# Design review: a minibinder for a protein adenylyltransferase

Target protein adenylyltransferase: MDKYDASHDHYCYPASSVLKNKLNIQEMAALEAAERDITALTVSRVRYVAPPYSLENFKLLHRQLFSDLYAWAGEIRNVDISKGGTRFCNCGRIEAEALMIFSNLQENNWLSGLERNDFCEKLAEFYCELNMIHPFREGNGRVQRIFFEHLALSAGYELDWEELSQDEWLEANINGVYVNYTPMADIFKRIVTA

Starting minibinder, 92 residues: DDDLDDLDDLLEDGGKLTPKKIKKLFKLIRKFKKRGMSKKEKKKFKKLRRLFWRQYSIPAPHPFDDDFEEMEEAFMNGEDEEEYEEIAEKVK

Backbone model:
């Protein structure tokens, strides 16, 4: 779970930060465990999707991963969310901002035909830009990682996340919020394989 | 060039966007709508859009966004930080 800053919006059980769910779990650790178990199965069933891409790809993937757990799976959030001082896209602007990013990605030919270092630089830029959207109430990290695995594969590359430090990943994402893509590009230069 | 200097001024001091800076920002976006942006201007403008986003929880409009004129009118009519916070809440 992505652990957004505390909120008591309509997605949560009354007076709680626990998200309403189809299993009626009202305790956070139990929900985290159920999500982990469900997504371990649903991730294994995800099939590669080739370009073109759009926000619809995020929505379909989210529905596939989370429909057994959340009634709103695949739906764009209608509340604002933040994490660690980062305010993600206002919910009313998600569609417009995502359209702009995907249009730019299309103009860059889905990053195909790039030499490895150039690919890593562009991948970092688009990863950090899309990370500002966070279109769902929960599950954004999982959807974004899988999408970028498909994007890389369509361009002839694979991503190996196994030896990635949590602290380094956090630092790279924070730098991307400030439009400094270099830490993220350095990560991709280590984990991108042909 | 004067427009690159203006962009640098807006990014100065850790990027706090005062009401004066916000009015300058919207005037620059109007110029970019008329004549486009250079590659250098695009890079700096992306940083400014993110800075505005961090301050108001919404990105500054791109020159060709459908709501640019609405946002321009709203922010150009504001006078101080309290009013700008109210304007930003209304455009959300």
């Amino acid at each position: 779970m992505d652990k957004y800053d505390a909120s008591h919006d309509h997605y949560c059980y009354p007076a709680s930060s626990v998200l309403k769910n189809k299993l009626n779990i009202q305790e956070m650790a139990a929900l985290e465990a159920a999500e982990r178990d469900i997504t371990a199965l649903t991730v294994s069933r995800v099939r590669y999707v080739a370009p073109p891409y759009s926000l619809e790809n995020f929505k379909l993937l989210h529905r596939q991963l989370f429909s057994d757990l959340y009634a709103w799976a695949g739906e764009i959030r209608n509340v604002d969310i933040s994490k660690g001082g980062t305010r993600f896209c206002n919910c009313g602007r998600i569609e417009a901002e995502a359209l702009m990013i995907f249009s730019n990605l299309q103009e860059n030919n889905w990053l195909s035909g790039l030499e490895r270092n150039d690919f890593c630089e562009k991948l970092a830029e688009f990863y950090c830009e899309l990370n500002m959207i966070h279109p769902f109430r929960e599950g954004n990290g999982r959807v974004q990682r899988i999408f970028f695995e498909h994007l890389a594969l369509s361009a002839g590359y694979e991503l190996d996340w196994e030896e990635l430090s949590q602290d380094e990943w956090l630092e790279a994402n924070i730098n991307g919020v400030y439009v400094n893509y270099t830490p993220m590009a350095d990560i991709f230069k280590r984990i991108v394989t042909a | 060039d004067d427009d690159l200097d203006d962009l640098d001024d807006l990014l100065e001091d850790g990027g706090k966007l005062t009401p004066k800076k916000i009015k300058k920002l919207f005037k620059l976006i109007r110029k970019f709508k008329k004549r486009g942006m250079s590659k250098k201007e695009k890079k700096k403008f992306k940083k400014l859009r993110r800075l505005f986003w961090r301050q108001y929880s919404i990105p500054a409009p791109h020159p060709f966004d459908d709501d640019f004129e609405e946002m321009e009118e709203a922010f150009m009519n504001g006078e101080d930080e309290e009013e700008y916070e109210e304007i930003a809440e209304k455009v959300k």

The target site has a largely nonpolar patch made of M132, V177, Y178 and V179, with the acidic E125 and E129 nearby. It continues across a loop carrying R87, F88, C89, N90 and R93 to the helical residues E97 and M100. The binder meets this surface mainly with helix 3 and the following loop.

All structures and outcomes here are computed, and no affinity has been measured. Each variant is built on and compared with the reference, meaning the best design so far. Swaps always refer to the binder.

## Helix 3 and the target's nonpolar patch

The binder is modified through K46Y, and its predicted affinity falls. In the reference, the lysine forms a salt bridge with target E125, lies against V179 and hydrogen-bonds to Y181. Tyrosine lacks the positive charge, which may account for the loss, but the variant has no reliably modelled pose in which to check.

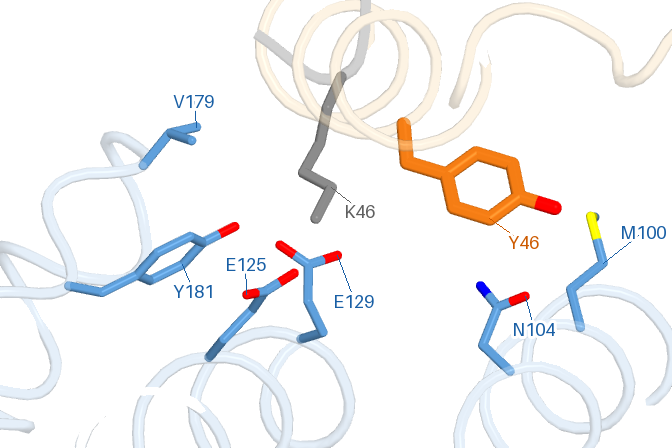
K46Y near target E125, V179 and Y181, with the old side chain in gray, the new one in orange and target residues in blue. Here and below, any dashes link polar atoms that lie close in one sampled model; only those that persist from model to model count as bonds in the text.

The computed verdict on R50M is that binding worsens. The arginine pairs with target E129, rests against M132, V177 and V179, and hydrogen-bonds to the backbone of G176 and V177. Methionine offers a nonpolar chain but cannot replace those polar interactions, a plausible reason why the binder can no longer be placed with confidence.

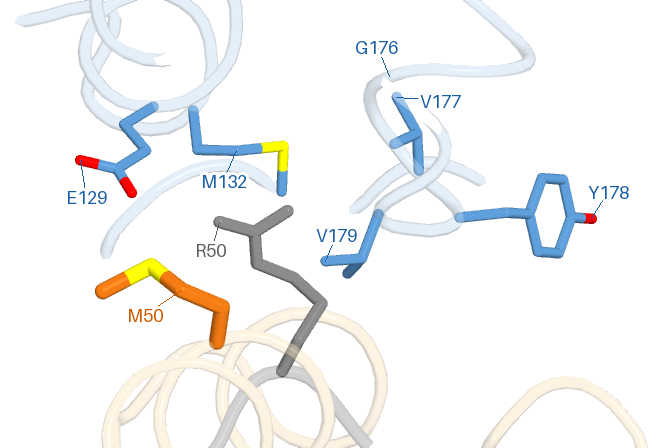
R50M among target E129, M132 and G176 through V179.

For W53E+K92Y, the predicted result is a loss of binding relative to the reference. Binder W53 sits against target F88, C89 and M132 and hydrogen-bonds to the backbone of R87, while binder K92 touches target N90. The variant's pose is uncertain. Putting a carboxylate where the indole was seems costly, though the two swaps are not separated.

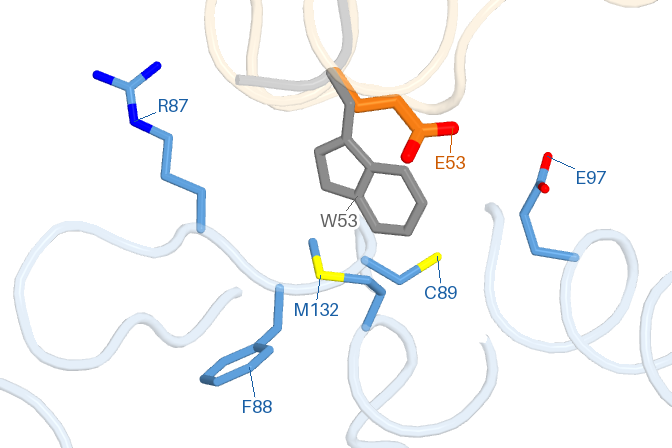
W53E, laid onto the earlier design's pose, beside target R87, F88, C89 and M132.

With R54L, the predicted binding outlook is strongly positive. The arginine leans on target Y178 and hydrogen-bonds to it, whereas leucine gives up that bond and packs against both V177 and Y178. A compact nonpolar side chain appears to suit this pair better than a long, charged one. This variant becomes the reference.

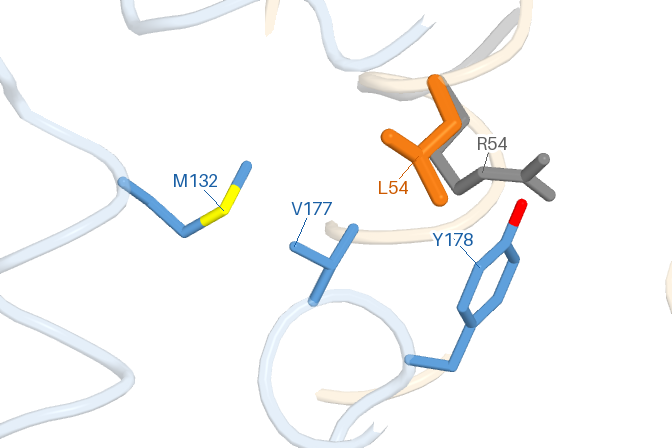
R54L beside target M132, V177 and Y178.

## Around target R93 and E97

For predicted binding, V91F is neutral. The valine, in binder helix 5, has no persistent target contact, while phenylalanine there makes a backbone hydrogen bond to target R93. Meanwhile binder I58 loses its contact with target N90, and binder P59 its contact with target E97. These changes may cancel, and the swap is not kept.

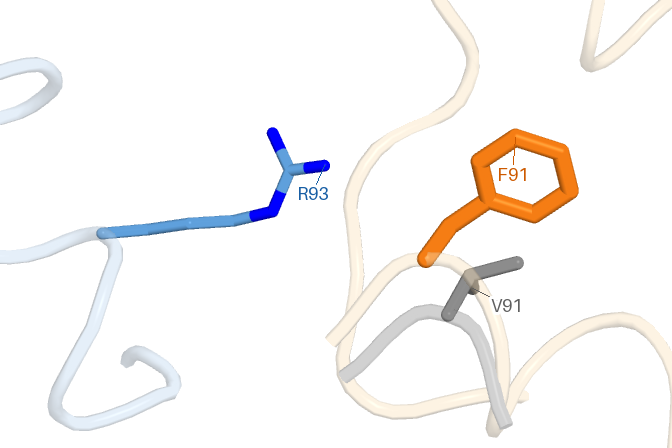
V91F near target R93.

When R49K modifies the binder, modelled affinity falls. The arginine forms a salt bridge with target E97 despite lying near the positive R93. Lysine holds no lasting contact, and binder F64 also comes away from target M100. Charge alone seems insufficient here, perhaps because the pairing needs arginine's longer reach and broader tip.

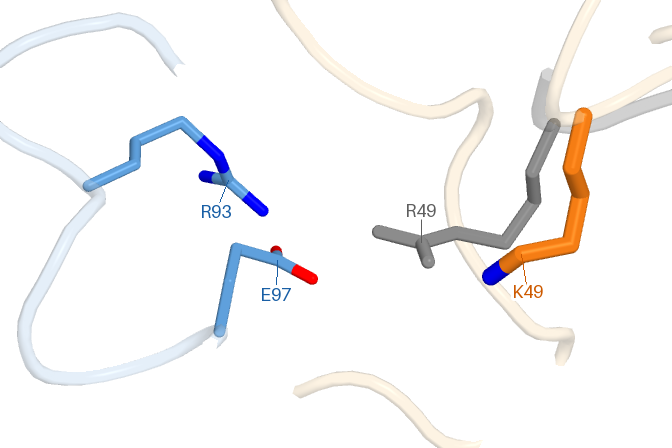
R49K with target R93 and E97.

## Helix 3 and the loop that follows

The verdict on S57K+I58S is that predicted binding worsens sharply. Binder S57 both touches and hydrogen-bonds to target R87, and lysine keeps only the touch while bringing a positive charge toward that arginine. Serine at 58 drops the isoleucine's packing on target N90, and binder K47 loses target V179. Either swap, or both, could be responsible.

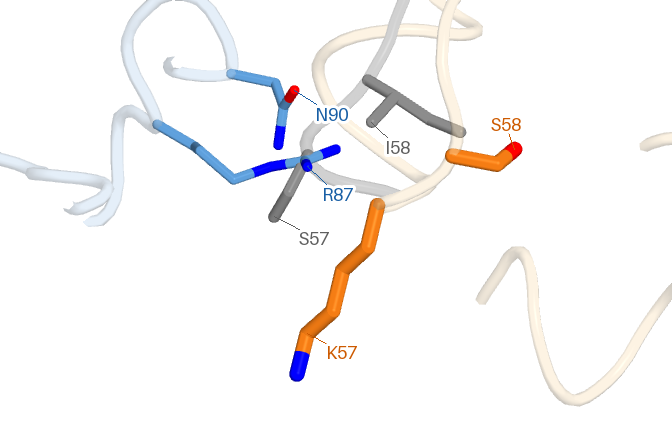
S57K+I58S beside target R87 and N90.

Examined for binding, R50P gives a large computed loss against the reference, with no dependable pose. Proline cannot reproduce the arginine's salt bridge to target E129 or its hydrogen bonds to the target backbone. It also lacks the amide hydrogen that a helix relies on, so it may distort helix 3.

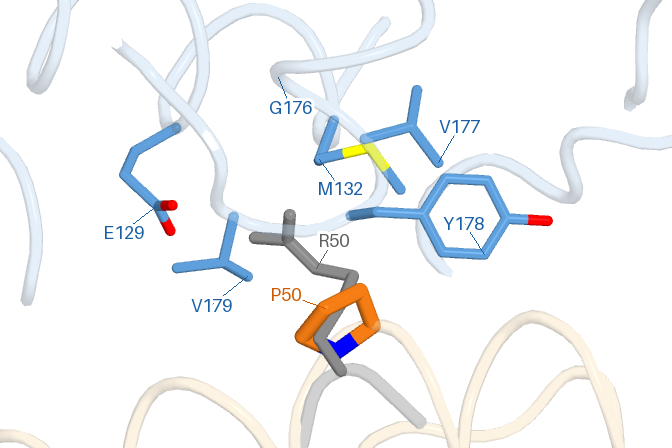
R50P, laid onto the earlier design's pose, with target E129, M132 and G176 through V179.

The modelled outlook for S57G is positive. Glycine gives up the serine's hydrogen bond and only grazes target R87 and N90. Binder K92 also moves near the like-charged target R87, and binder F64 loses target M100. These contacts do not explain the gain, although glycine may let the loop turn more easily. The swap joins R54L in the reference.

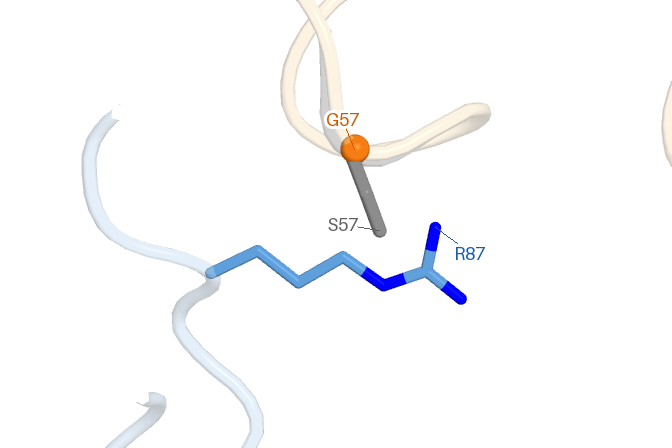
S57G next to target R87.

P59F is predicted to be highly detrimental to binding. The proline lies against target R93 and E97, while phenylalanine contacts C89 and E97. Binder W53 trades its packing on target M132 for R87, and binder Q55 loses its backbone hydrogen bond to target R87. The larger ring probably crowds the tryptophan's site, and the loop may also miss proline's rigidity.

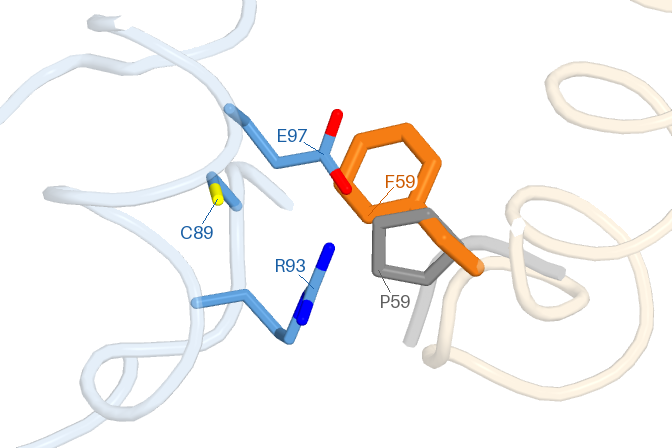
P59F among target C89, R93 and E97.

## The target loop from R87 to R93

Through D65S, the binder's expected affinity rises. The aspartate forms a salt bridge with target R93 but also sits close to the acidic E97, and serine has no regular target contact. Elsewhere, binder V91 gains a backbone hydrogen bond to target R93, while binder R49 and K92 no longer sit close to target R93 and R87, respectively. Relief of like-charge repulsion may outweigh the lost bridge. D65S is carried forward.

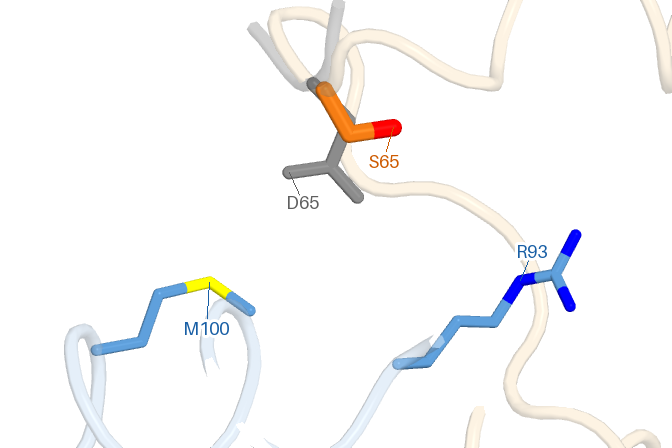
D65S near target R93 and M100.

The computed verdict on Q55A+K92R is that binding holds steady. Binder position 55 loses its backbone hydrogen bond to target R87 and now just brushes it. At binder position 92, packing on target N90 gives way to a backbone hydrogen bond, with the arginine close to the positive target R87. The effects may be small or offsetting, and neither swap is kept.

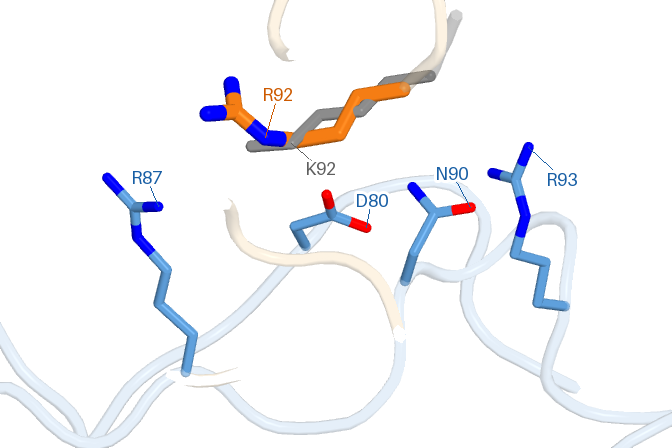
K92R with target D80, R87, N90 and R93.

V91F, examined on the current reference, gives parity in predicted binding. Valine and phenylalanine make the same backbone hydrogen bond to target R93, so the ring adds no evident contact, and binder K92 returns to the vicinity of target R87. The reference is unchanged.

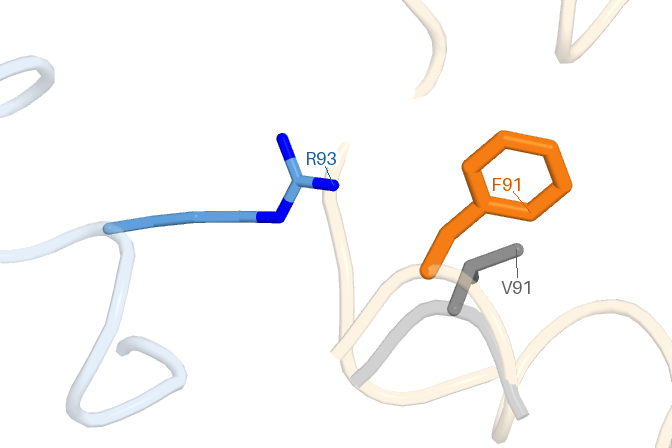
V91F beside target R93.

## The contact face of helix 3

For L54S, the predicted outlook is strongly negative. Leucine's packing against target V177 and Y178 disappears, leaving serine with only a glancing contact to R87. Taken with R54L, this suggests that the position rewards nonpolar bulk, and that simply being uncharged is not enough.

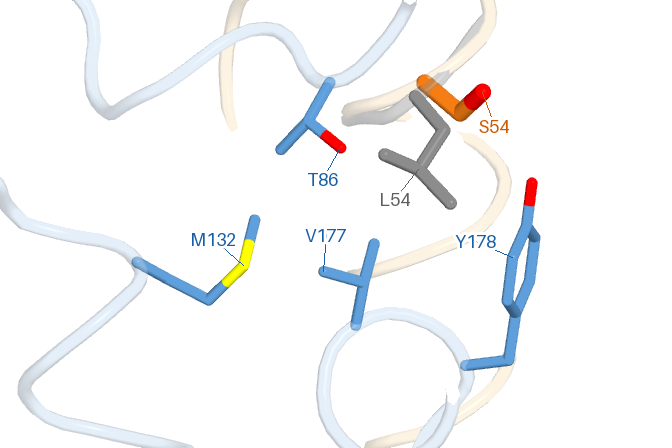
L54S with target T86, M132, V177 and Y178.

R49E is very detrimental to modelled binding. The salt bridge to target E97 is lost, and glutamate, which that residue would be expected to repel, finds no stable partner. Binder K46 also switches from target E125 to E129 and loses its hydrogen bond to Y181. The backbone bond to target R93 passes from binder V91 to binder P59, so the disturbance seems to spread across the interface.

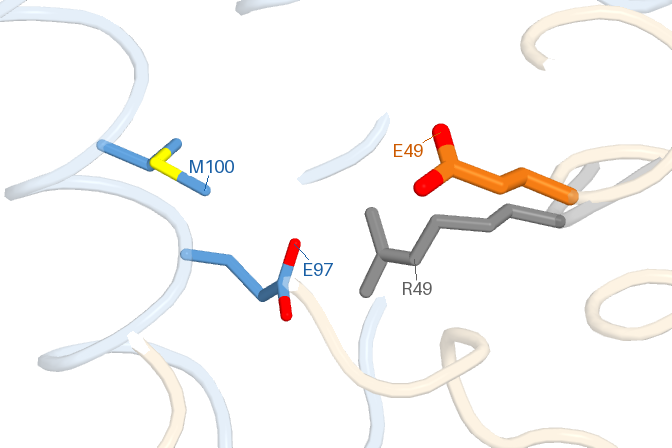
R49E near target E97 and M100.

With the binder modified by K46R+R50L, predicted affinity falls steeply, and no trustworthy pose emerges. Arginine preserves the charge at binder position 46, but leucine at 50 can neither pair with target E129 nor offer side-chain hydrogen bonds. The earlier swaps at 50 make R50L the likelier cause, though K46R is not tested alone.

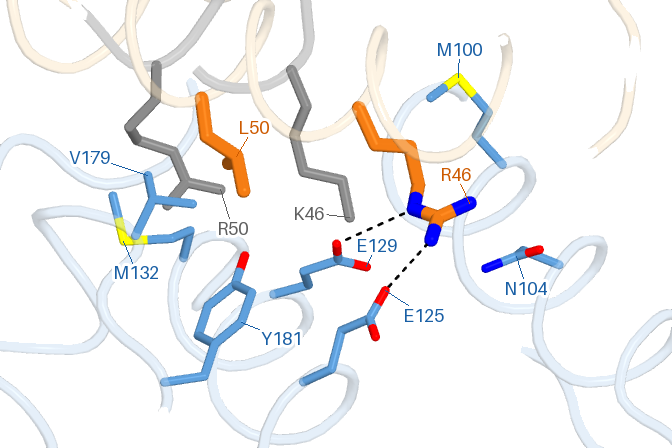
K46R+R50L among target E125, E129, M132, V179 and Y181.

The verdict on R50K is much weaker predicted binding. Lysine retains the salt bridge with target E129 and the packing on M132 and V179, but loses the packing on V177 and the hydrogen bonds to the G176 and V177 backbone. Binder K46 also loses target V179 and Y181. This points to arginine's guanidinium group, which can engage an acid and backbone carbonyls at once.

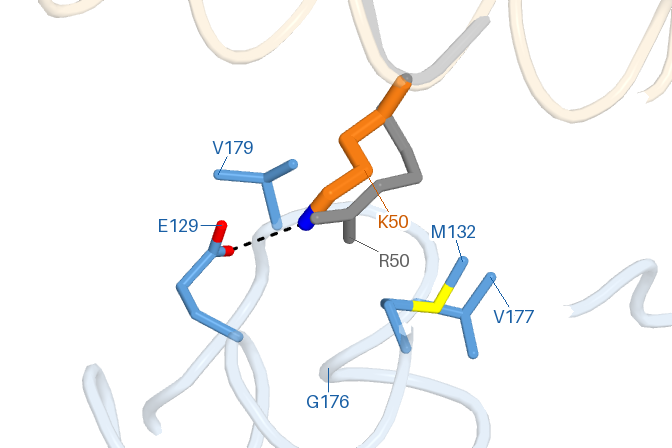
R50K with target E129, M132, G176, V177 and V179.

## The edge at target E97 and M100

For H62R+V91L, the computed result is a gain in binding over the reference. Arginine keeps the histidine's contact with target M100 and adds a salt bridge to E97. Leucine at binder position 91 keeps the backbone hydrogen bond to target R93. The new bridge is a plausible source of the gain, but neither swap is isolated. Both are carried forward.

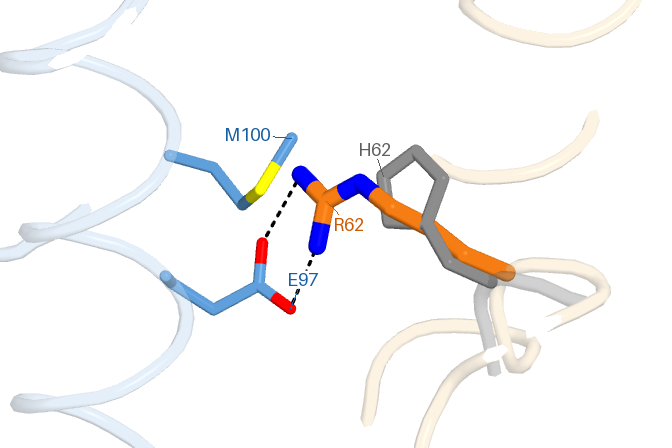
H62R beside target E97 and M100.

## The whole interface

The best design of the series carries R54L+S57G+H62R+D65S+V91L. It ranks far above the start in predicted binding, and its interface is modelled with confidence.

Final sequence: DDDLDDLDDLLEDGGKLTPKKIKKLFKLIRKFKKRGMSKKEKKKFKKLRRLFWLQYGIPAPRPFSDDFEEMEEAFMNGEDEEEYEEIAEKLK

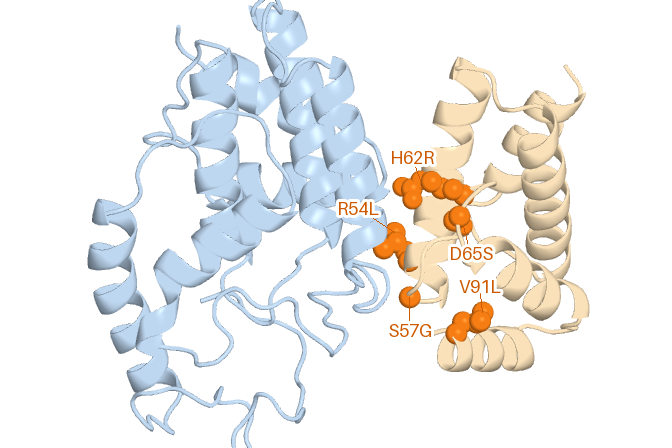
The final complex, with the target in pale blue, the binder in pale orange and side chains that differ from the start as orange spheres.

The predictions favor an interface carried by binder helix 3. Position 50 wants arginine, which reaches target E129 and the backbone of G176 and V177 together. Position 54 wants a nonpolar side chain such as leucine against target V177 and Y178. Arginine at 49 and lysine at 46 supply partners for target E97 and E125. Tryptophan at 53 covers target F88, C89 and M132, although its only replacement comes in a double swap.

In the following binder loop, the predictions favor glycine at 57, proline at 59 and a small neutral residue such as serine at 65. Isoleucine at 58 and arginine at 62 are supported only by paired swaps. Binder position 91 interacts through a backbone hydrogen bond and appears to tolerate several nonpolar side chains.

The models argue against acidic binder residues near target E97, a bulky ring at binder position 59 and a small polar side chain at 54. They also disfavor lysine in place of binder R49 or R50, where the shape and hydrogen bonding of arginine seem to matter beyond its charge.